Scientist: How does a small helical binder cover a patch of leucine, valine and alanine while also suiting the charged side chains around it? That is the problem at this site on a YbjN domain-containing protein from an unclassified Desulfosporosinus.

The target sequence is: MTGGRIYQVQEILDHEGWNYERKDNDILLVASFRTKKWKMVISCEGERRVCCFSVFPWACSEDKLIGIWEALNELNLAQRIGCFMINTADRRVVYRCGIHILDEYTSYEYIKEVLLSSVALVNANWDKVYSVIYGAG

The starting minibinder, 66 residues long, is: DSSSSFSELFIEAYSALVKLLQNGSDDDRAAFREALKNFKNEKPSPEQIRFLSRFFGDDFLRFLNR

Co-folded model of the target and the binder:
Amino acid sequence: MTGGRIYQVQEILDHEGWNYERKDNDILLVASFRTKKWKMVISCEGERRVCCFSVFPWACSEDKLIGIWEALNELNLAQRIGCFMINTADRRVVYRCGIHILDEYTSYEYIKEVLLSSVALVNANWDKVYSVIYGAG
Amino acid sequence: DSSSSFSELFIEAYSALVKLLQNGSDDDRAAFREALKNFKNEKPSPEQIRFLSRFFGDDFLRFLNR
């Protein structure tokens, strides 16, 4: 294994056939699963941290932020890893999942698990987040 | 089998597990079991079984194979 965590992320994405753009220590891509598409940013800090941000493609109106915070808190109470948050600057929901890598020998598999798990969490919560943004739930 | 196919099956199974853990309904339980059956039907390689076992635990896979 050579280089930092960003090289491992690139290897995983290349193996999966995913297109991406690298900018410094960040990987930017349009993630997709089935019919769903969203922006994903994978950020690496040194040798020990990888964080994956998945941005849902809908913005809420400003007057709904407080209700959305309550709904996201309920959603987050059910999460075992990662969290859903709303970026108040663009009012889009973001799922964040990060890991602290302690063991060089297993780092590739941990990073792969975070990336695939992020896709699964977005897929599983797609309709719920849509409903939170647009008000039915 | 391609790694893309395995990754899709993993994502489906984990998505179903997430819904099961959130809601706990009988329908969510059935969907999770169906997703794991789809893994079994694809006859995963020993390497893929090790990946699944690390993530879902050996007891989950043994439960589905009983």
């Amino acid at each position: 294994m050579t280089g930092g965590r960003i090289y491992q992320v690139q290897e995983i994405l290349d193996h999966e056939g995913w297109n991406y753009e690298r900018k410094d220590n960040d990987i930017l891509l349009v993630a997709s699963f089935r019919t769903k598409k969203w922006k994903m940013v994978i950020s690496c800090e040194g040798e020990r941290r990888v964080c994956c941000f998945s941005v849902f493609p809908w913005a809420c109106s400003e007057d709904k932020l407080i209700g959305i915070w309550e709904a996201l808190n309920e959603l987050n109470l059910a999460q075992r890893i990662g969290c859903f948050m709303i970026n108040t600057a663009d009012r889009r929901v973001v799922y964040r999942c990060g890991i602290h890598i302690l063991d060089e020998y297993t780092s590739y598999e941990y990073i792969k698990e975070v990336l695939l798990s992020s896709v699964a969490l977005v897929n599983a919560n797609w309709d719920k987040v849509y409903s939170v943004i647009y008000g039915a739930g | 089998d391609s790694s893309s196919s395995f990754s899709e099956l993993f994502i489906e199974a984990y998505s179903a597990l997430v819904k099961l853990l959130q809601n706990g309904s009988d329908d969510d339980r059935a969907a999770f079991r169906e997703a794991l059956k789809n893994f079994k039907n694809e006859k995963p390689s020993p390497e893929q079984i090790r990946f699944l076992s690390r993530f879902f635990g050996d007891d989950f896979l043994r439960f589905l194979n009983r």

Colleague: All structures and outcomes here come from computation, not from experiment. At the start, the binder's first helix lies along the target from Leu116 to Asn125 and also reaches Phe33 and Arg34. Its third helix faces the target's Glu109, Lys112 and Glu113. Each round is compared with the baseline, the best design so far.

Scientist: The first round is S4L/L21A. Binder Ser4 grazes target Glu16, and Leu21 rests against target Arg80. What happens?

Colleague: The pair is predicted to be neutral, so the baseline stays. Leu4 brushes target Arg34, Ala21 has no lasting partner, and binder Arg54 stops packing against target Glu109. The contact made by Leu21 appears dispensable.

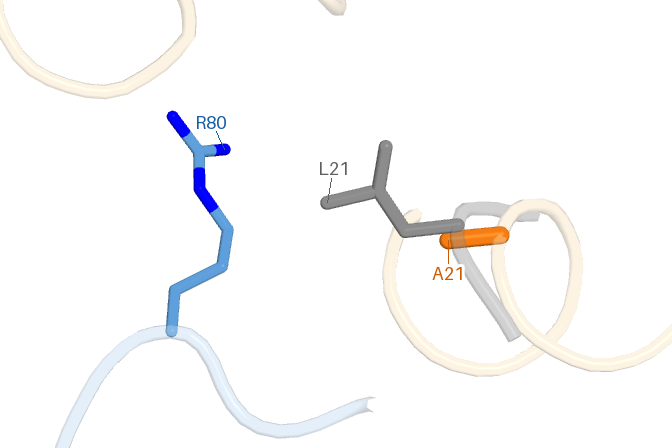
L21A is shown with target Arg80, with the old side chain in gray, the new one in orange and the target in blue. Throughout, dashed lines are the polar contacts of just the one model drawn; some don't hold up in repeat predictions, and the text doesn't count them.

Scientist: What about F10L/Y14N/Q22I, all in the first helix? Phe10 touches target Leu116, Tyr14 covers target Ser117, Ala120 and Leu121, and Gln22 hydrogen-bonds to target Asn125.

Colleague: The modelled interface deteriorates sharply, and the edits are dropped. No reliable bound arrangement emerges. Shrinking two aromatic residues and removing a hydrogen-bonding amide could each contribute, but their effects cannot be separated.

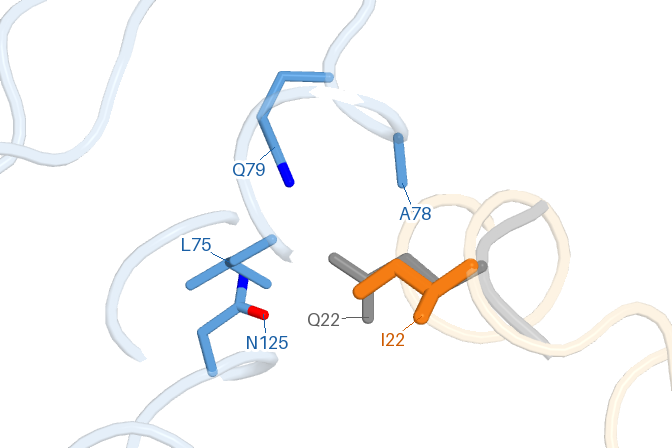
Q22I is shown near target Leu75, Ala78, Gln79 and Asn125, with the variant laid onto the earlier design's pose.

Scientist: And Y14F/V18F? Tyr14 has those same partners, while Val18, a helical turn along, meets target Leu121 and Ala124.

Colleague: Predicted affinity decreases, so neither is kept. The binder's placement becomes uncertain. Perhaps the tyrosine hydroxyl matters, or a phenyl ring at position 18 is too bulky to lie against the target helix.

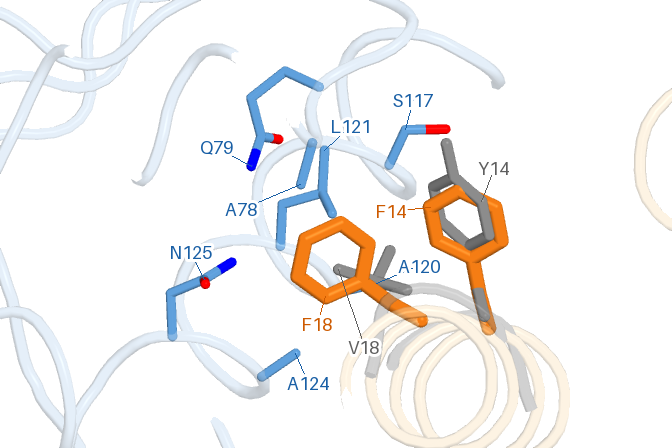
Y14F/V18F is shown with target Ala78, Gln79, Ser117, Ala120, Leu121, Ala124 and Asn125.

Scientist: Next is S3D/I11A/L21F. Ser3, in a loop, has no regular partner. Ile11 sits among target Phe33, Val119 and Ala120, and Leu21 lies against target Arg80.

Colleague: This is predicted to be very harmful and is discarded. The new contacts cannot be read with confidence. I suspect alanine leaves a gap where Ile11 fills a hydrophobic hollow, though the other edits may share the blame.

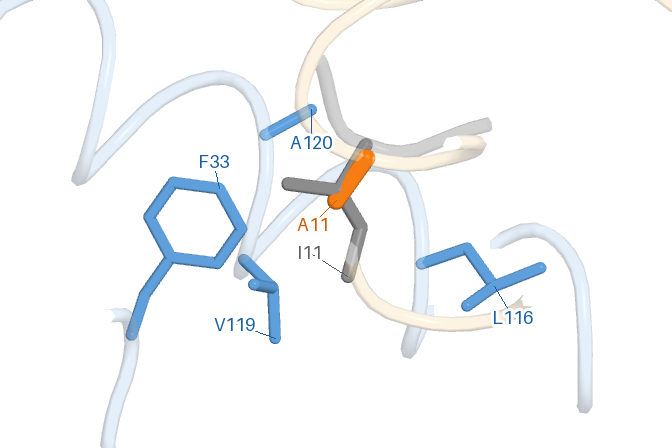
I11A is shown among target Phe33, Leu116, Val119 and Ala120.

Scientist: What does S7K do alone? Ser7, early in the first helix, hydrogen-bonds to target Glu16 and touches target Leu116.

Colleague: It is predicted to be deleterious, and serine stays. There is no dependable pose to inspect. Lysine might seem a natural partner for glutamate, but this spot probably suits a short hydroxyl-bearing side chain better than a long charged one.

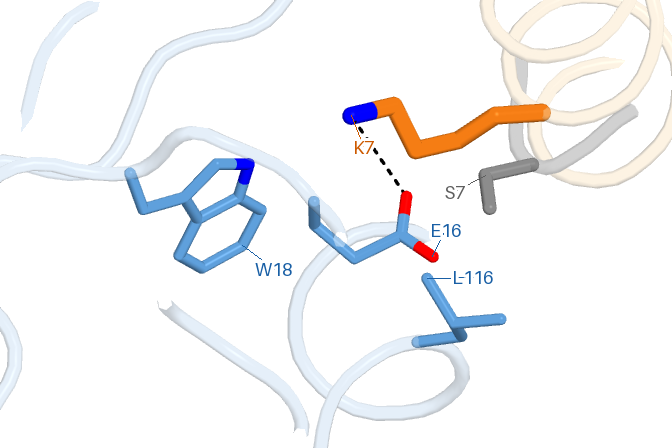
S7K is shown beside target Glu16, Trp18 and Leu116.

Scientist: Then comes Y14L/S15D/F51H. Tyr14 covers the patch around target Ala120. Ser15 hydrogen-bonds to that alanine's backbone and to target Asn123. In the third helix, Phe51 leans on target Glu109, Lys112 and Glu113.

Colleague: Predicted affinity decreases greatly, and the starting design remains the baseline. With no trustworthy placement, the cause is open. Losing the tyrosine ring may weaken packing, aspartate cannot normally donate a hydrogen bond as serine does, and histidine is more polar than phenylalanine.

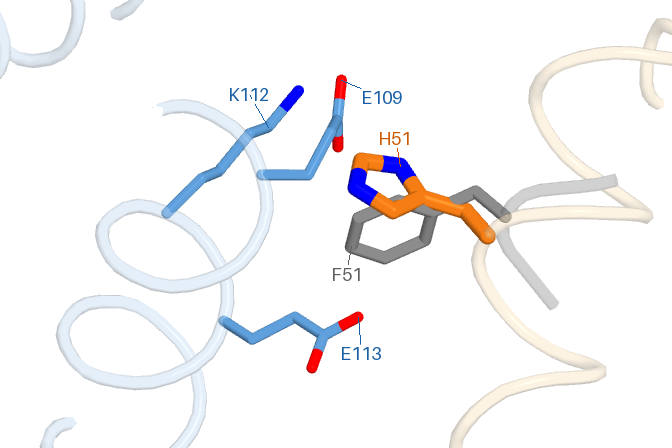
F51H is shown with target Glu109, Lys112 and Glu113, with the variant superimposed on the earlier design's pose.

Scientist: How about E12T/K19R in the first helix? Glu12 touches target Phe33 and forms a salt bridge with target Arg34, while Lys19 rests on target Ala124.

Colleague: The pair is predicted to be harmless, with no gain, and is not adopted. Thr12 hydrogen-bonds to target Arg34. Arg19 keeps the packing and adds hydrogen bonds to the backbone of target Asn123 and Ala124. Binder Phe55 gains target Ser117, while Phe51 loses target Glu109. The new bonds may simply offset the lost salt bridge.

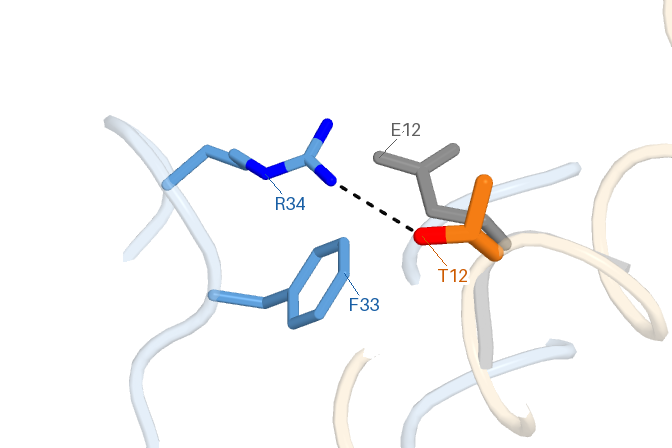
E12T is shown with target Phe33 and Arg34.

Scientist: What of L21R/F55Q? Leu21 touches target Arg80, and Phe55, in the third helix, lies against target Glu113.

Colleague: The modelled interface improves, and this becomes the baseline. Gln55 still lies against target Glu113 and now hydrogen-bonds to it. Arg21 has no stable contact here, and binder Phe51 loses target Glu109. An amide plausibly suits a carboxylate better than a phenyl ring does, although neither edit is tested alone.

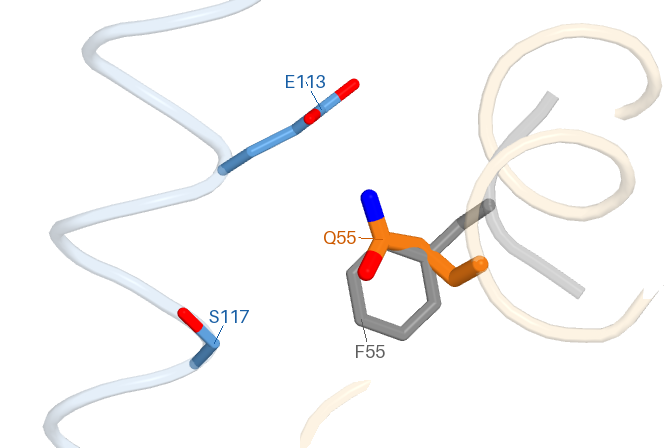
F55Q is shown beside target Glu113 and Ser117.

Scientist: Now S2N/R54Y. Ser2, in a loop, skims target Glu16. Arg54, in the third helix, forms salt bridges with target Glu109 and Glu113.

Colleague: Predicted affinity is about the same, so the baseline holds. Asn2 settles against target Trp18 with a backbone hydrogen bond, and Tyr54 meets target Tyr110. These contacts may compensate for the salt bridges.

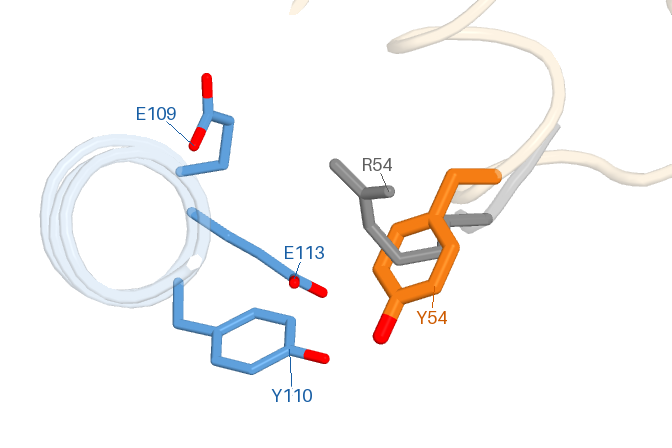
R54Y is shown with target Glu109, Tyr110 and Glu113.

Scientist: And P44L? Pro44 sits in the loop before the third helix and has no persistent contact with the target.

Colleague: It is predicted to be beneficial and is carried forward. Leu44 has no such contact either, so the contacts do not explain the gain. Releasing proline's backbone constraint might help the third helix settle.

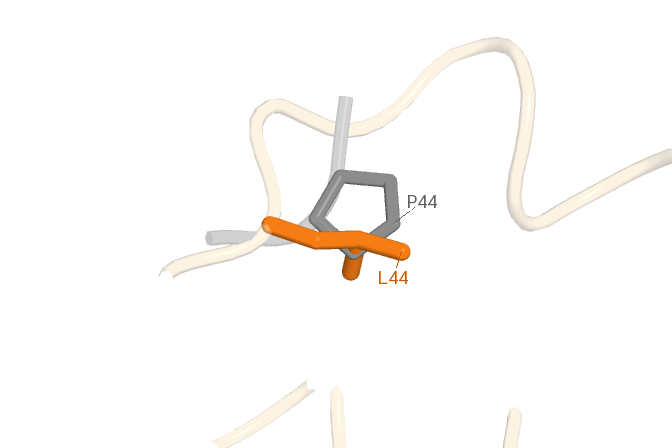
P44L is shown with no target residue close enough to draw.

Scientist: What follows from V18T/F51M? Val18 meets target Leu121 and Ala124. In this baseline, Phe51 touches target Lys112, Glu113 and Leu116.

Colleague: Predicted affinity increases, and both edits join the baseline. Thr18 keeps valine's partners, while Met51 lies along target Glu109, Lys112 and Glu113. Binder Glu47 gains packing against target Tyr108 and Glu109, though Gln55 loses its packing against target Glu113. Threonine preserves valine's shape, and flexible methionine may fit long charged side chains better than a rigid ring, but the credit belongs to the pair.

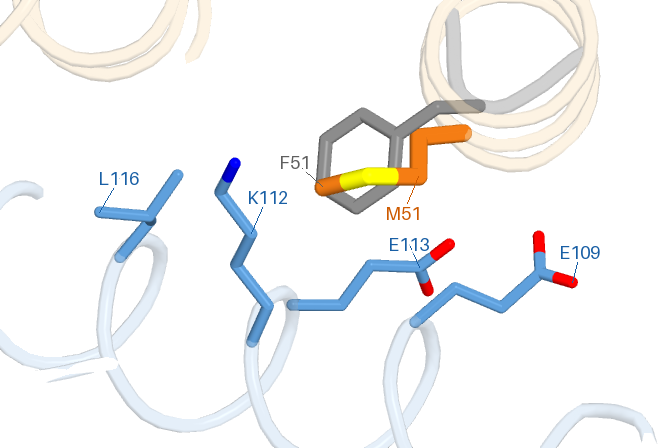
F51M is shown with target Glu109, Lys112, Glu113 and Leu116.

Scientist: K37E reverses a charge in the second helix, where Lys37 has no regular target partner. Does it matter?

Colleague: It is predicted to be neutral and is left out. Glu37 also finds no partner. Binder Gln55 regains packing against target Glu113, while Met51 loses target Glu109. The charge is probably too far from the interface to count for much.

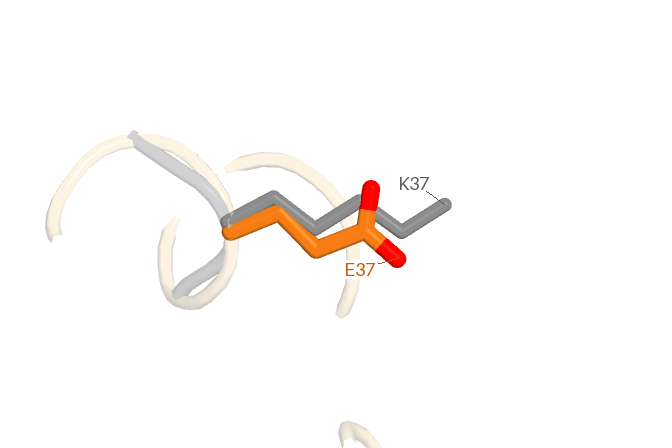
K37E is shown without target residues, as none is near enough.

Scientist: What about R66S? Arg66 ends the binder chain and does not consistently reach the target.

Colleague: The modelled interface is essentially unchanged, and the baseline keeps arginine. Ser66 makes no lasting contact either, which fits a terminus outside the binding surface.

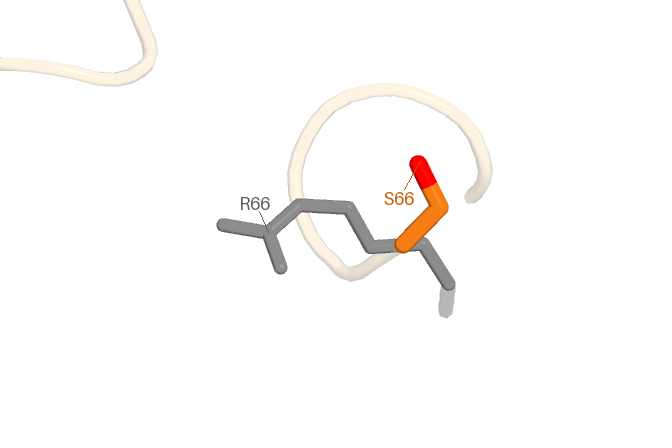
R66S is shown with no target residue in drawing range.

Scientist: Next is S4M/E42K/L52A. Ser4 grazes target Glu16. Neither Glu42, in a loop, nor Leu52, in the third helix, holds a contact with the target.

Colleague: Together they are predicted to be helpful, giving a new baseline. Met4 only brushes target Arg34, Lys42 and Ala52 have no settled target partners, and binder Gln55 packs against target Glu113 again. The third helix may shift subtly, but the contacts explain little and single out no edit.

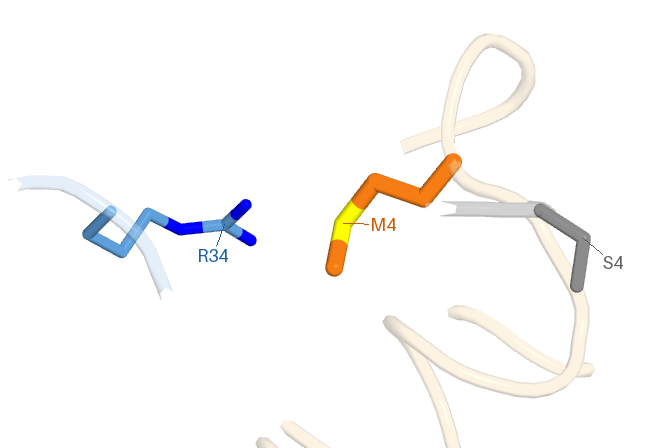
S4M is shown near target Arg34, with the old binder laid onto the new pose.

Scientist: How does E47S fare? Glu47, in the third helix, rests against target Tyr108 and Glu109.

Colleague: It is predicted to be harmless but no better, so it is not kept. Ser47 hydrogen-bonds to target Glu109, apparently an even trade for the lost packing.

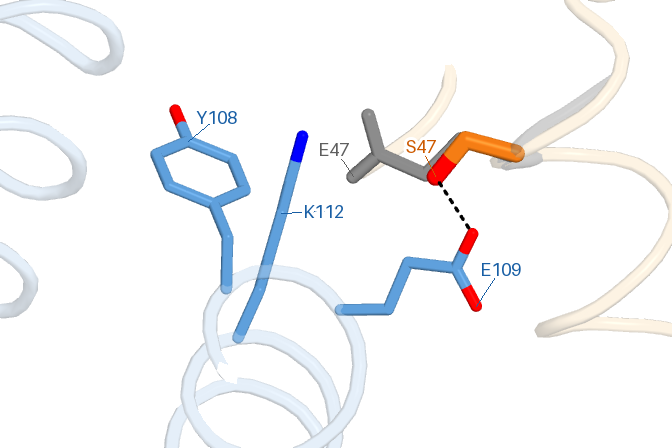
E47S is shown with target Tyr108, Glu109 and Lys112.

Scientist: And S15D by itself? Ser15 hydrogen-bonds to target Asn123 and to the backbone of target Ala120.

Colleague: The modelled interface deteriorates, so serine is retained. Asp15 forms a salt bridge with target Arg34 and hydrogen-bonds to target Asn123 and the Ala124 backbone, but the bond to Ala120 is gone. Binder Glu8 loses its own bridge to target Arg34. Like charges also approach each other: binder Lys19 with target Arg34, and binder Glu47 with target Glu109. The new salt bridge apparently fails to repay what it disturbs.

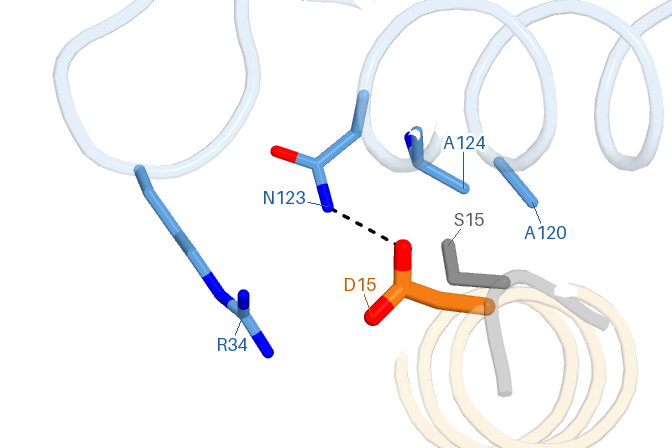
S15D is shown with target Arg34, Ala120, Asn123 and Ala124.

Scientist: Which design is best overall?

Colleague: The one carrying S4M/V18T/L21R/E42K/P44L/F51M/L52A/F55Q. Its modelled interface improves greatly on the start, and its pose is predicted with confidence.

Its sequence is: DSSMSFSELFIEAYSALTKLRQNGSDDDRAAFREALKNFKNKKLSPEQIRMASRQFGDDFLRFLNR

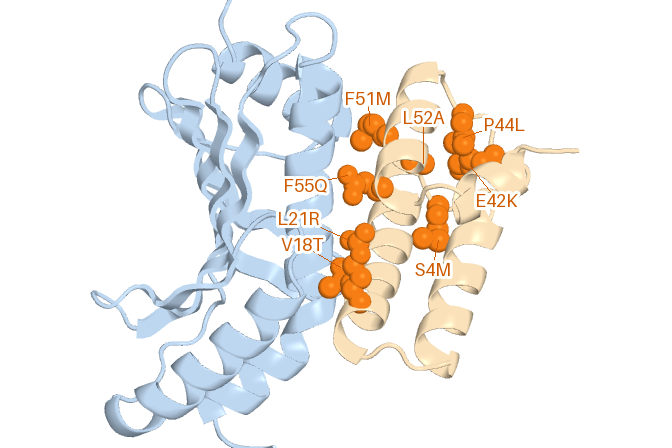
The whole final complex is shown with the target in pale blue, the binder in pale orange and the side chains that differ from the start as orange spheres.

Scientist: So what does this target want from a binder?

Colleague: The predictions favor a first helix whose Phe10, Ile11 and Tyr14 cover the target's hydrophobic patch, with compact valine or threonine at position 18. Around them, small Ser7 and Ser15 supply hydrogen bonds, Gln22 reaches target Asn125, and Glu8 and Glu12 pair with target Arg34. Facing target Glu109 and Glu113, the favored third helix offers flexible Met51, polar Gln55 and salt bridges from Arg50 and Arg54, though Arg54 appears replaceable.

The predictions argue against lysine at binder position 7 and aspartate at 15, even with an opposite charge nearby. Less directly, since those edits come in groups, they argue against shrinking the large side chains at 10, 11 and 14 or putting a bulky ring at 18.